The target is 50S ribosomal protein L29 from Acidobacteriota.

Target sequence: MAFMGGSAYAMANSLTDGYILPSPVNLKRLTTEELRELQFEVEKLLRDLRGIIPDQADSLALQKRNQRLMRLQQALSVIASFASLRARGRA

Starting binder sequence: SIYDKIDRLFNEVLDKYEDLDEEQYERYAAYIEQAIEIVKDDIKDGESPEEIEADFKEWLAAMKELNPDEPRVAELVKDLAEVLAEILAELES

Computed backbone of the complex, before any changes:
């Protein structure tokens, strides 16, 4: 099993919390199917986080939410780019 | 072995960061574990020193980008790059 953390779900949560950095070197050992699973989990976490209405008076909660959004958006961008390159035989 | 040296040198970096709060310390420990696995896996796959360096530098760039408000991350990036340089010198000897 190539997923860091043991599952696509665990890897996606570690990406969200900043414990795993999204990079081609971390993705290159995943199969095409595993990449799809990871992408699905990252997209789900992003949708779920966007659907939570933050307390605008709680500046720490806003900061943590913005950090998690940034991490998920970057992870999705890296995963999608890597999957596209692999499909074209370039990764 | 080179694998024992990789484990030792990268884990020794963490000693400089014992003053961090628990969350930051655990994140930096996770980065060090990833650094170890990146280098070991690339060696096992037969990657050249140049390829290992490229993979590692790309991953270090992600560390800087995704931790923009953490001044100690620049210090960690430098420390990890120095360990890599020592490992690559041994691989090339």
């Amino acid at each position: 099993m190539a997923f860091m953390g043991g599952s696509a779900y665990a890897m996606a949560n570690s990406l969200t919390d900043g414990y795993i950095l999204p990079s081609p070197v971390n993705l290159k050992r995943l199969t095409t199917e595993e990449l799809r699973e990871l992408q699905f989990e990252v997209e789900k976490l992003l949708r779920d986080l966007r659907g939570i209405i933050p307390d605008q008076a709680d500046s720490l909660a806003l900061q943590k939410r913005n950090q998690r959004l940034m991490r998920l958006q970057q992870a999705l961008s890296v995963i999608a780019s890597f999957a596209s390159l692999r499909a074209r035989g370039r990764a | 072995s080179i694998y024992d040296k990789i484990d030792r040198l990268f884990n020794e970096v963490l000693d400089k960061y014992e003053d961090l709060d628990e969350e930051q310390y655990e994140r930096y420990a996770a980065y060090i574990e990833q650094a170890i696995e990146i280098v070991k896996d690339d060696i096992k796959d037969g990657e050249s020193p140049e390829e290992i360096e490229a993979d590692f530098k790309e991953w270090l760039a992600a560390m800087k980008e995704l931790n923009p408000d953490e001044p100690r991350v620049a210090e960690l990036v430098k420390d990890l790059a120095e360990v890599l340089a020592e490992i690559l010198a041994e691989l090339e000897s």

Nothing here was tested at the bench: the structures and all changes in binding are a model's predictions.

With R27K, the binder is predicted to hold the target far less avidly than the starting design, our initial running best. In the binder's second helix, R27 lies against the target's G18 and Y19, near its like-charged R71. Lysine keeps the charge but loses Y19, and the binder's D41, D42 and D45 lose their polar bonds to the target's R29. Arginine's flat guanidinium group may suit this surface better than a small amine.

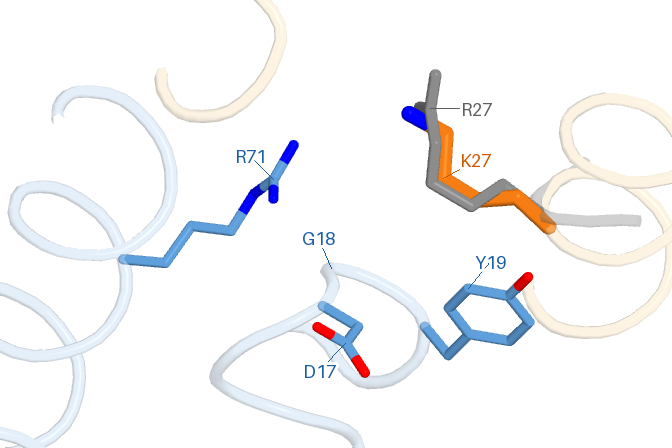
R27K beside the target's D17, G18, Y19 and R71, with the old side chain gray, the new one orange and target residues blue. Each close-up shows one of several predicted models, with close polar atoms joined by dashes; the text counts only contacts that most of the models share.

For R27V, computed binding deteriorates sharply. Valine still touches the target's Y19 but not G18, while the binder's Y31 loses the target's Y19 and its Q34 loses the target's M4. Removing the charge near R71 probably cannot repay the loss of arginine's reach and shape.

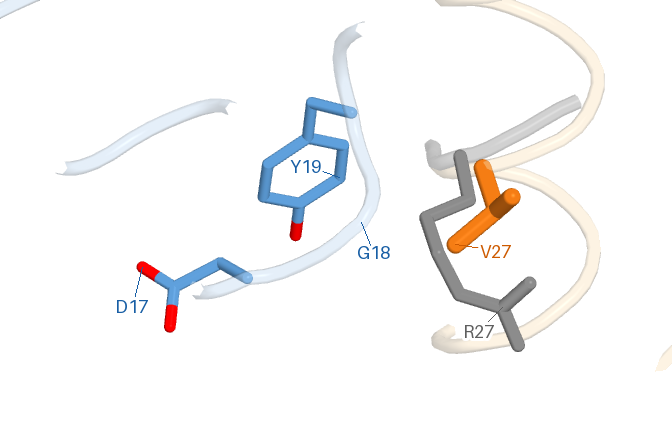
R27V with the target's D17, G18 and Y19.

The D42Y mutant is expected to bind much more weakly than the running best. D42, further along the second helix, forms salt bridges with the target's K28 and R29, whereas tyrosine finds no lasting partner. The binder's D41 and D45 also let go of R29, suggesting that this basic patch needs an acid opposite it.

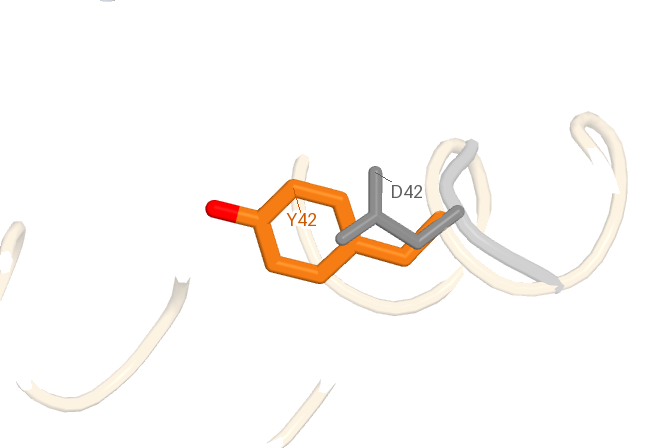
D42Y, with the old binder laid onto the new pose and no target residue near enough to draw.

Under M63K, the modelled interaction is strongly disfavoured. M63, in the binder's third helix, rests against the target's L21. A charge would plausibly be costly beside that greasy side chain, but the mutant cannot be placed reliably on the target, so its contacts are unknown.

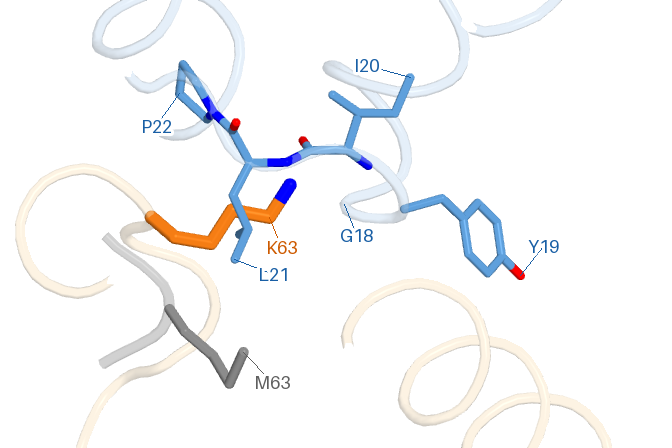
M63K laid onto the earlier design's pose, with the target's G18, Y19, I20, L21 and P22.

With D41Q, predicted binding stays much as before. In the second helix, D41 touches the target's R29 and hydrogen-bonds to it through the binder's backbone. Glutamine loses the bond but keeps the contact, so an acid seems optional here. The starting design remains the running best.

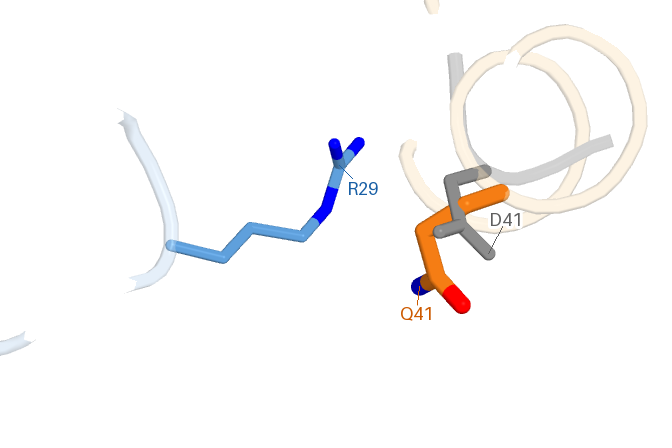
D41Q with the target's R29.

E47I brings a drop in computed binding. The binder's loop residue E47 only grazes the target's K28, and isoleucine makes no persistent contact. Elsewhere, the binder's Q34 loses its hydrogen bond to the target's L21 backbone, and D41 and D42 lose polar bonds to the target's R29. The lost negative charge may have helped position the binder near that basic patch.

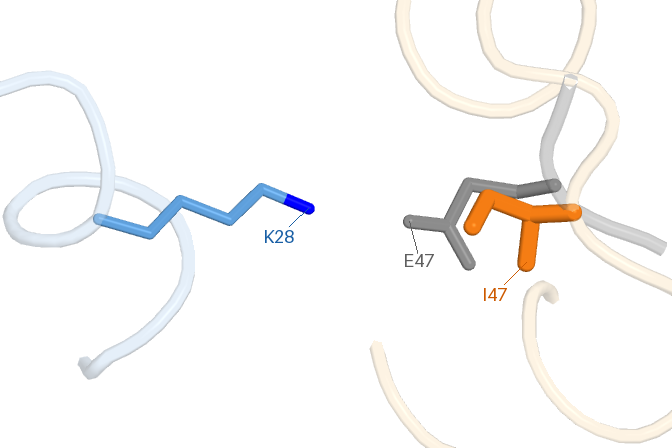
E47I with the target's K28.

The W59L mutant is predicted to bind more strongly than the running best. In the third helix, tryptophan touches the target's L21 and V25, while leucine keeps only L21. The binder's Q34 and A62 now also meet L21, and its L66 trades L21 for the target's G18. The smaller side chain may let the binder settle more snugly around L21, outweighing the bonds that its D41 and D42 lose to the target's R29. W59L is carried forward.

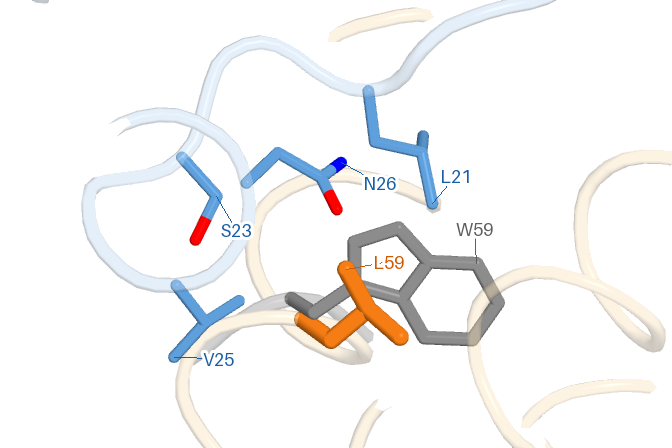
W59L with the target's L21, S23, V25 and N26.

Under R27E, the interaction is expected to be heavily disfavoured. Glutamate turns the likely repulsion from the target's R71 into a salt bridge, but abandons G18 and Y19. The binder's Y31 also loses its hydrogen bond to the target's G18 and its contact with Y19. Together with lysine and valine, this suggests that arginine's fit against the loop matters more than matching charges.

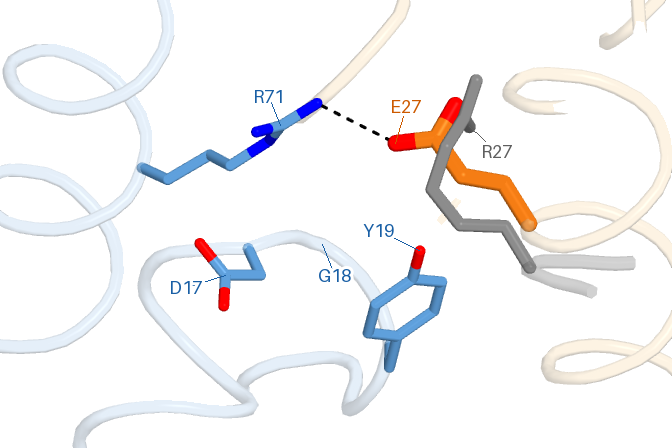
R27E with the target's D17, G18, Y19 and R71.

With L66Y, the modelled binder grips the target more avidly. L66, in the third helix, touches the target's G18, P22 and R71. Tyrosine keeps these, adds L15, L21 and Q74, and hydrogen-bonds to the backbone of L15 and R71. The binder's N67 also gains a hydrogen bond to R71, and its R27 one to the backbone of the target's D17. A ring with a polar tip appears to fill this site while satisfying its backbone groups. W59L/L66Y becomes the running best.

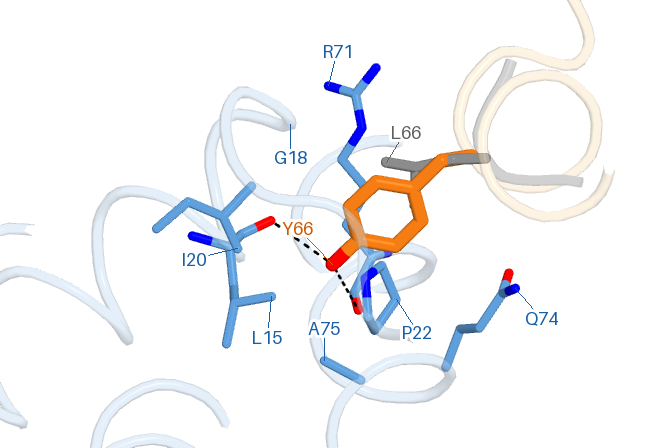
L66Y with the target's L15, G18, I20, P22, R71, Q74 and A75.

For M63L, predicted binding declines. Leucine touches the target's L21 just as methionine does, but the binder's A62 loses L21, and its Y66 loses the target's L15 and G18. New contacts from the binder's E58 and L59 to the target's V25 evidently do not compensate. Branching here may nudge the helix out of place, so being nonpolar seems insufficient.

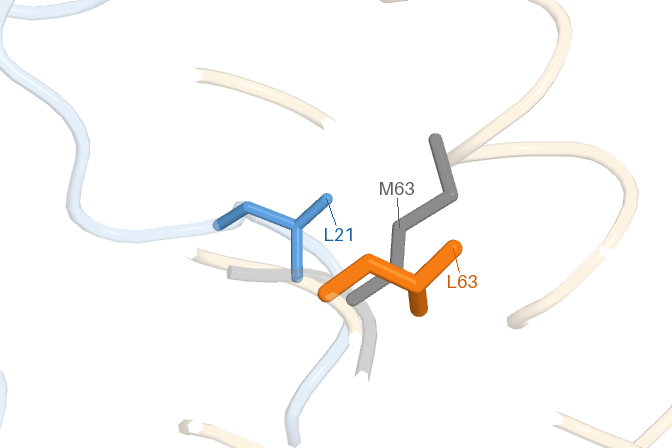
M63L with the target's L21.

The A30S mutant is computed to bind about as strongly as the running best. A30, in the second helix, merely brushes the target's Y19. Serine makes fuller contact and hydrogen-bonds to its backbone, perhaps only repaying the cost of taking a hydroxyl out of water. The mutation is not kept.

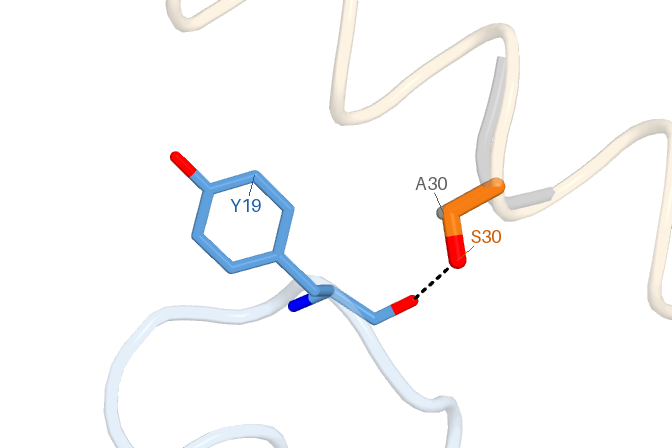
A30S with the target's Y19.

Under Y66F, the predicted interaction is disfavoured. Phenylalanine touches the same target residues as tyrosine but makes none of its hydrogen bonds, and the binder's E65 and N67 lose theirs to the target's Q74 and R71. Since only the hydroxyl is removed, it likely anchors this polar network.

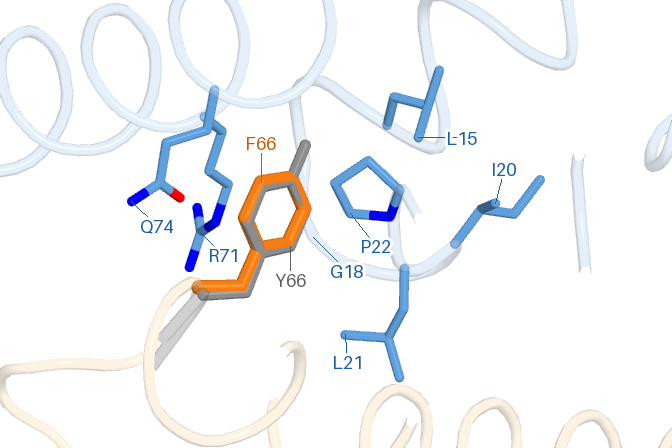
Y66F with the target's L15, G18, I20, L21, P22, R71 and Q74.

With E37D, the binder is expected to bind much as it did. Either acid at this second-helix position only skims the target's R29, so shortening it probably costs little. E37 stays.

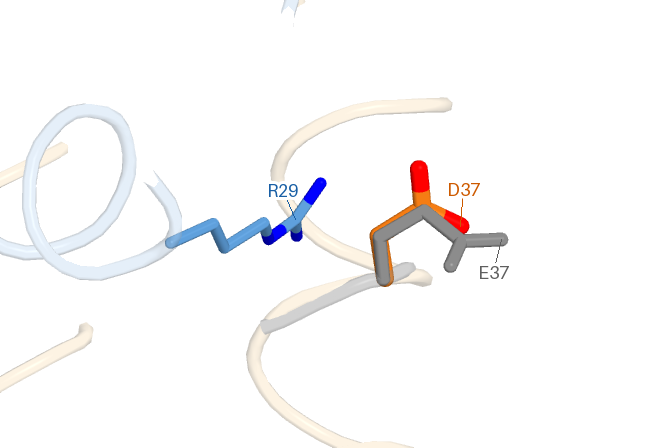
E37D with the target's R29.

For E26A, modelled binding persists essentially unchanged. Glutamate and alanine alike sit at the fringe of the target's Y19, which suggests that this second-helix side chain contributes little. E26 is retained.

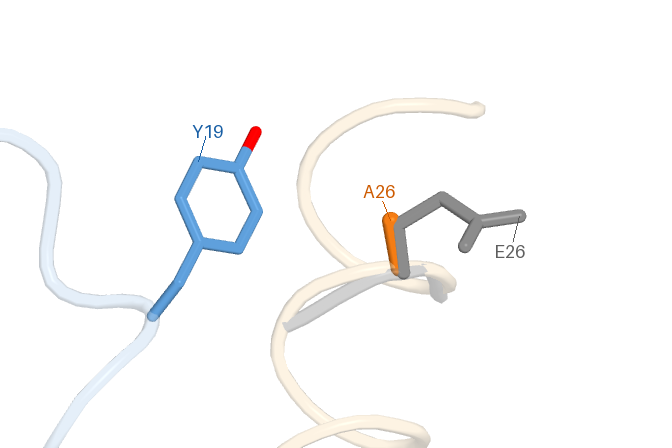
E26A with the target's Y19.

The E23S mutant is predicted to be on a par with the running best. Earlier in the same helix, both side chains make only glancing contact with the target's Y19. The binder's R27 loses its hydrogen bond to the target's D17 without evident cost. The running best stands.

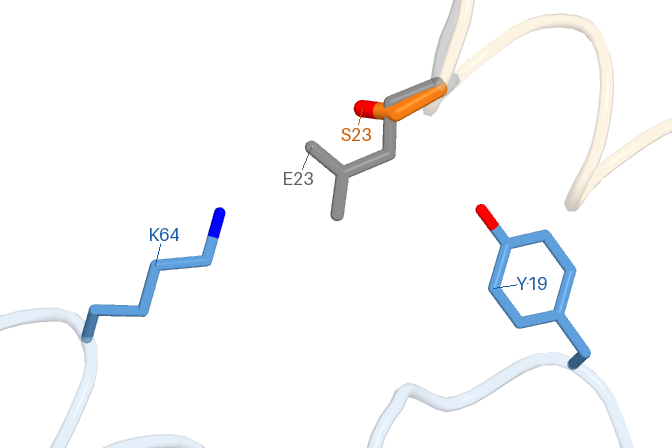
E23S with the target's Y19 and K64.

Under L59M, the computed interaction is less favourable. Both residues touch the target's L21, so the contacts do not explain the difference. Leucine's compact, branched shape may fit better than either flexible methionine or bulky tryptophan.

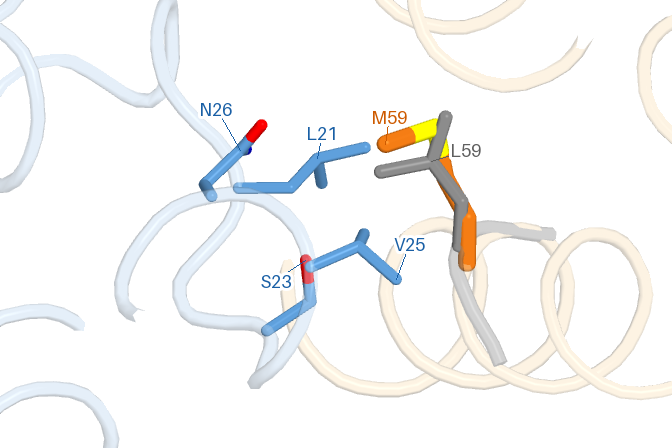
L59M with the target's L21, S23, V25 and N26.

With Y31T, the binder is predicted to bind far less avidly. In the second helix, Y31 lies across the target's G18, Y19 and L21 and hydrogen-bonds to the G18 backbone. Threonine reaches only L21, and the binder's A62 loses that residue. It is probably too short to stand in for the ring and its hydroxyl.

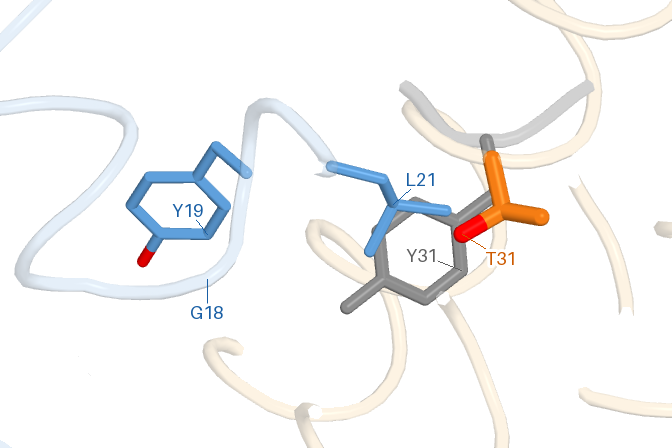
Y31T with the target's G18, Y19 and L21.

The best design overall is W59L/L66Y, predicted to bind far better than the start, with a confidently modelled interface.

Final binder sequence: SIYDKIDRLFNEVLDKYEDLDEEQYERYAAYIEQAIEIVKDDIKDGESPEEIEADFKELLAAMKEYNPDEPRVAELVKDLAEVLAEILAELES

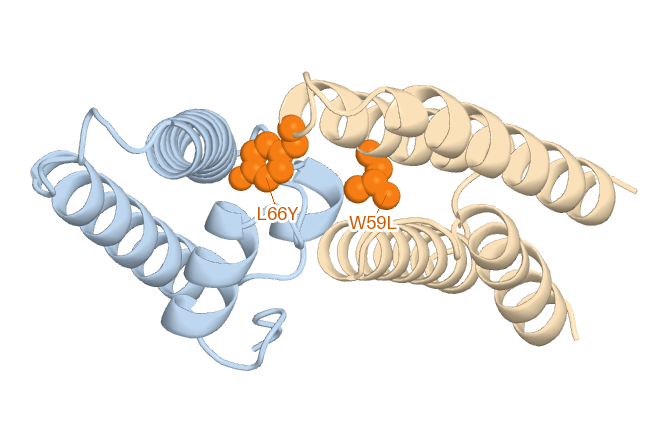
The final complex, with the target pale blue, the binder pale orange and side chains that differ from the start as orange spheres.

The predictions favor a binder that closely surrounds the target's loop from G18 to P22. On the binder's second helix, that means arginine at 27, despite the target's nearby R71, and tyrosine at 31. Q34, never mutated, adds hydrogen bonds to the loop's backbone. On the third helix, the target's L21 is best met by leucine at 59 and methionine at 63, while tyrosine at 66 supplies both a ring and a hydroxyl between the target's L15 and R71. Acids at binder positions 42 and 47 are favored near the target's K28, whereas 23, 26, 30, 37 and 41 tolerate the changes tried.

The predictions argue against replacing the binder's R27, shrinking Y31, removing the hydroxyl of Y66, putting charge or branching at 63, using tryptophan or methionine at 59, or swapping the acids at 42 and 47 for hydrophobic residues.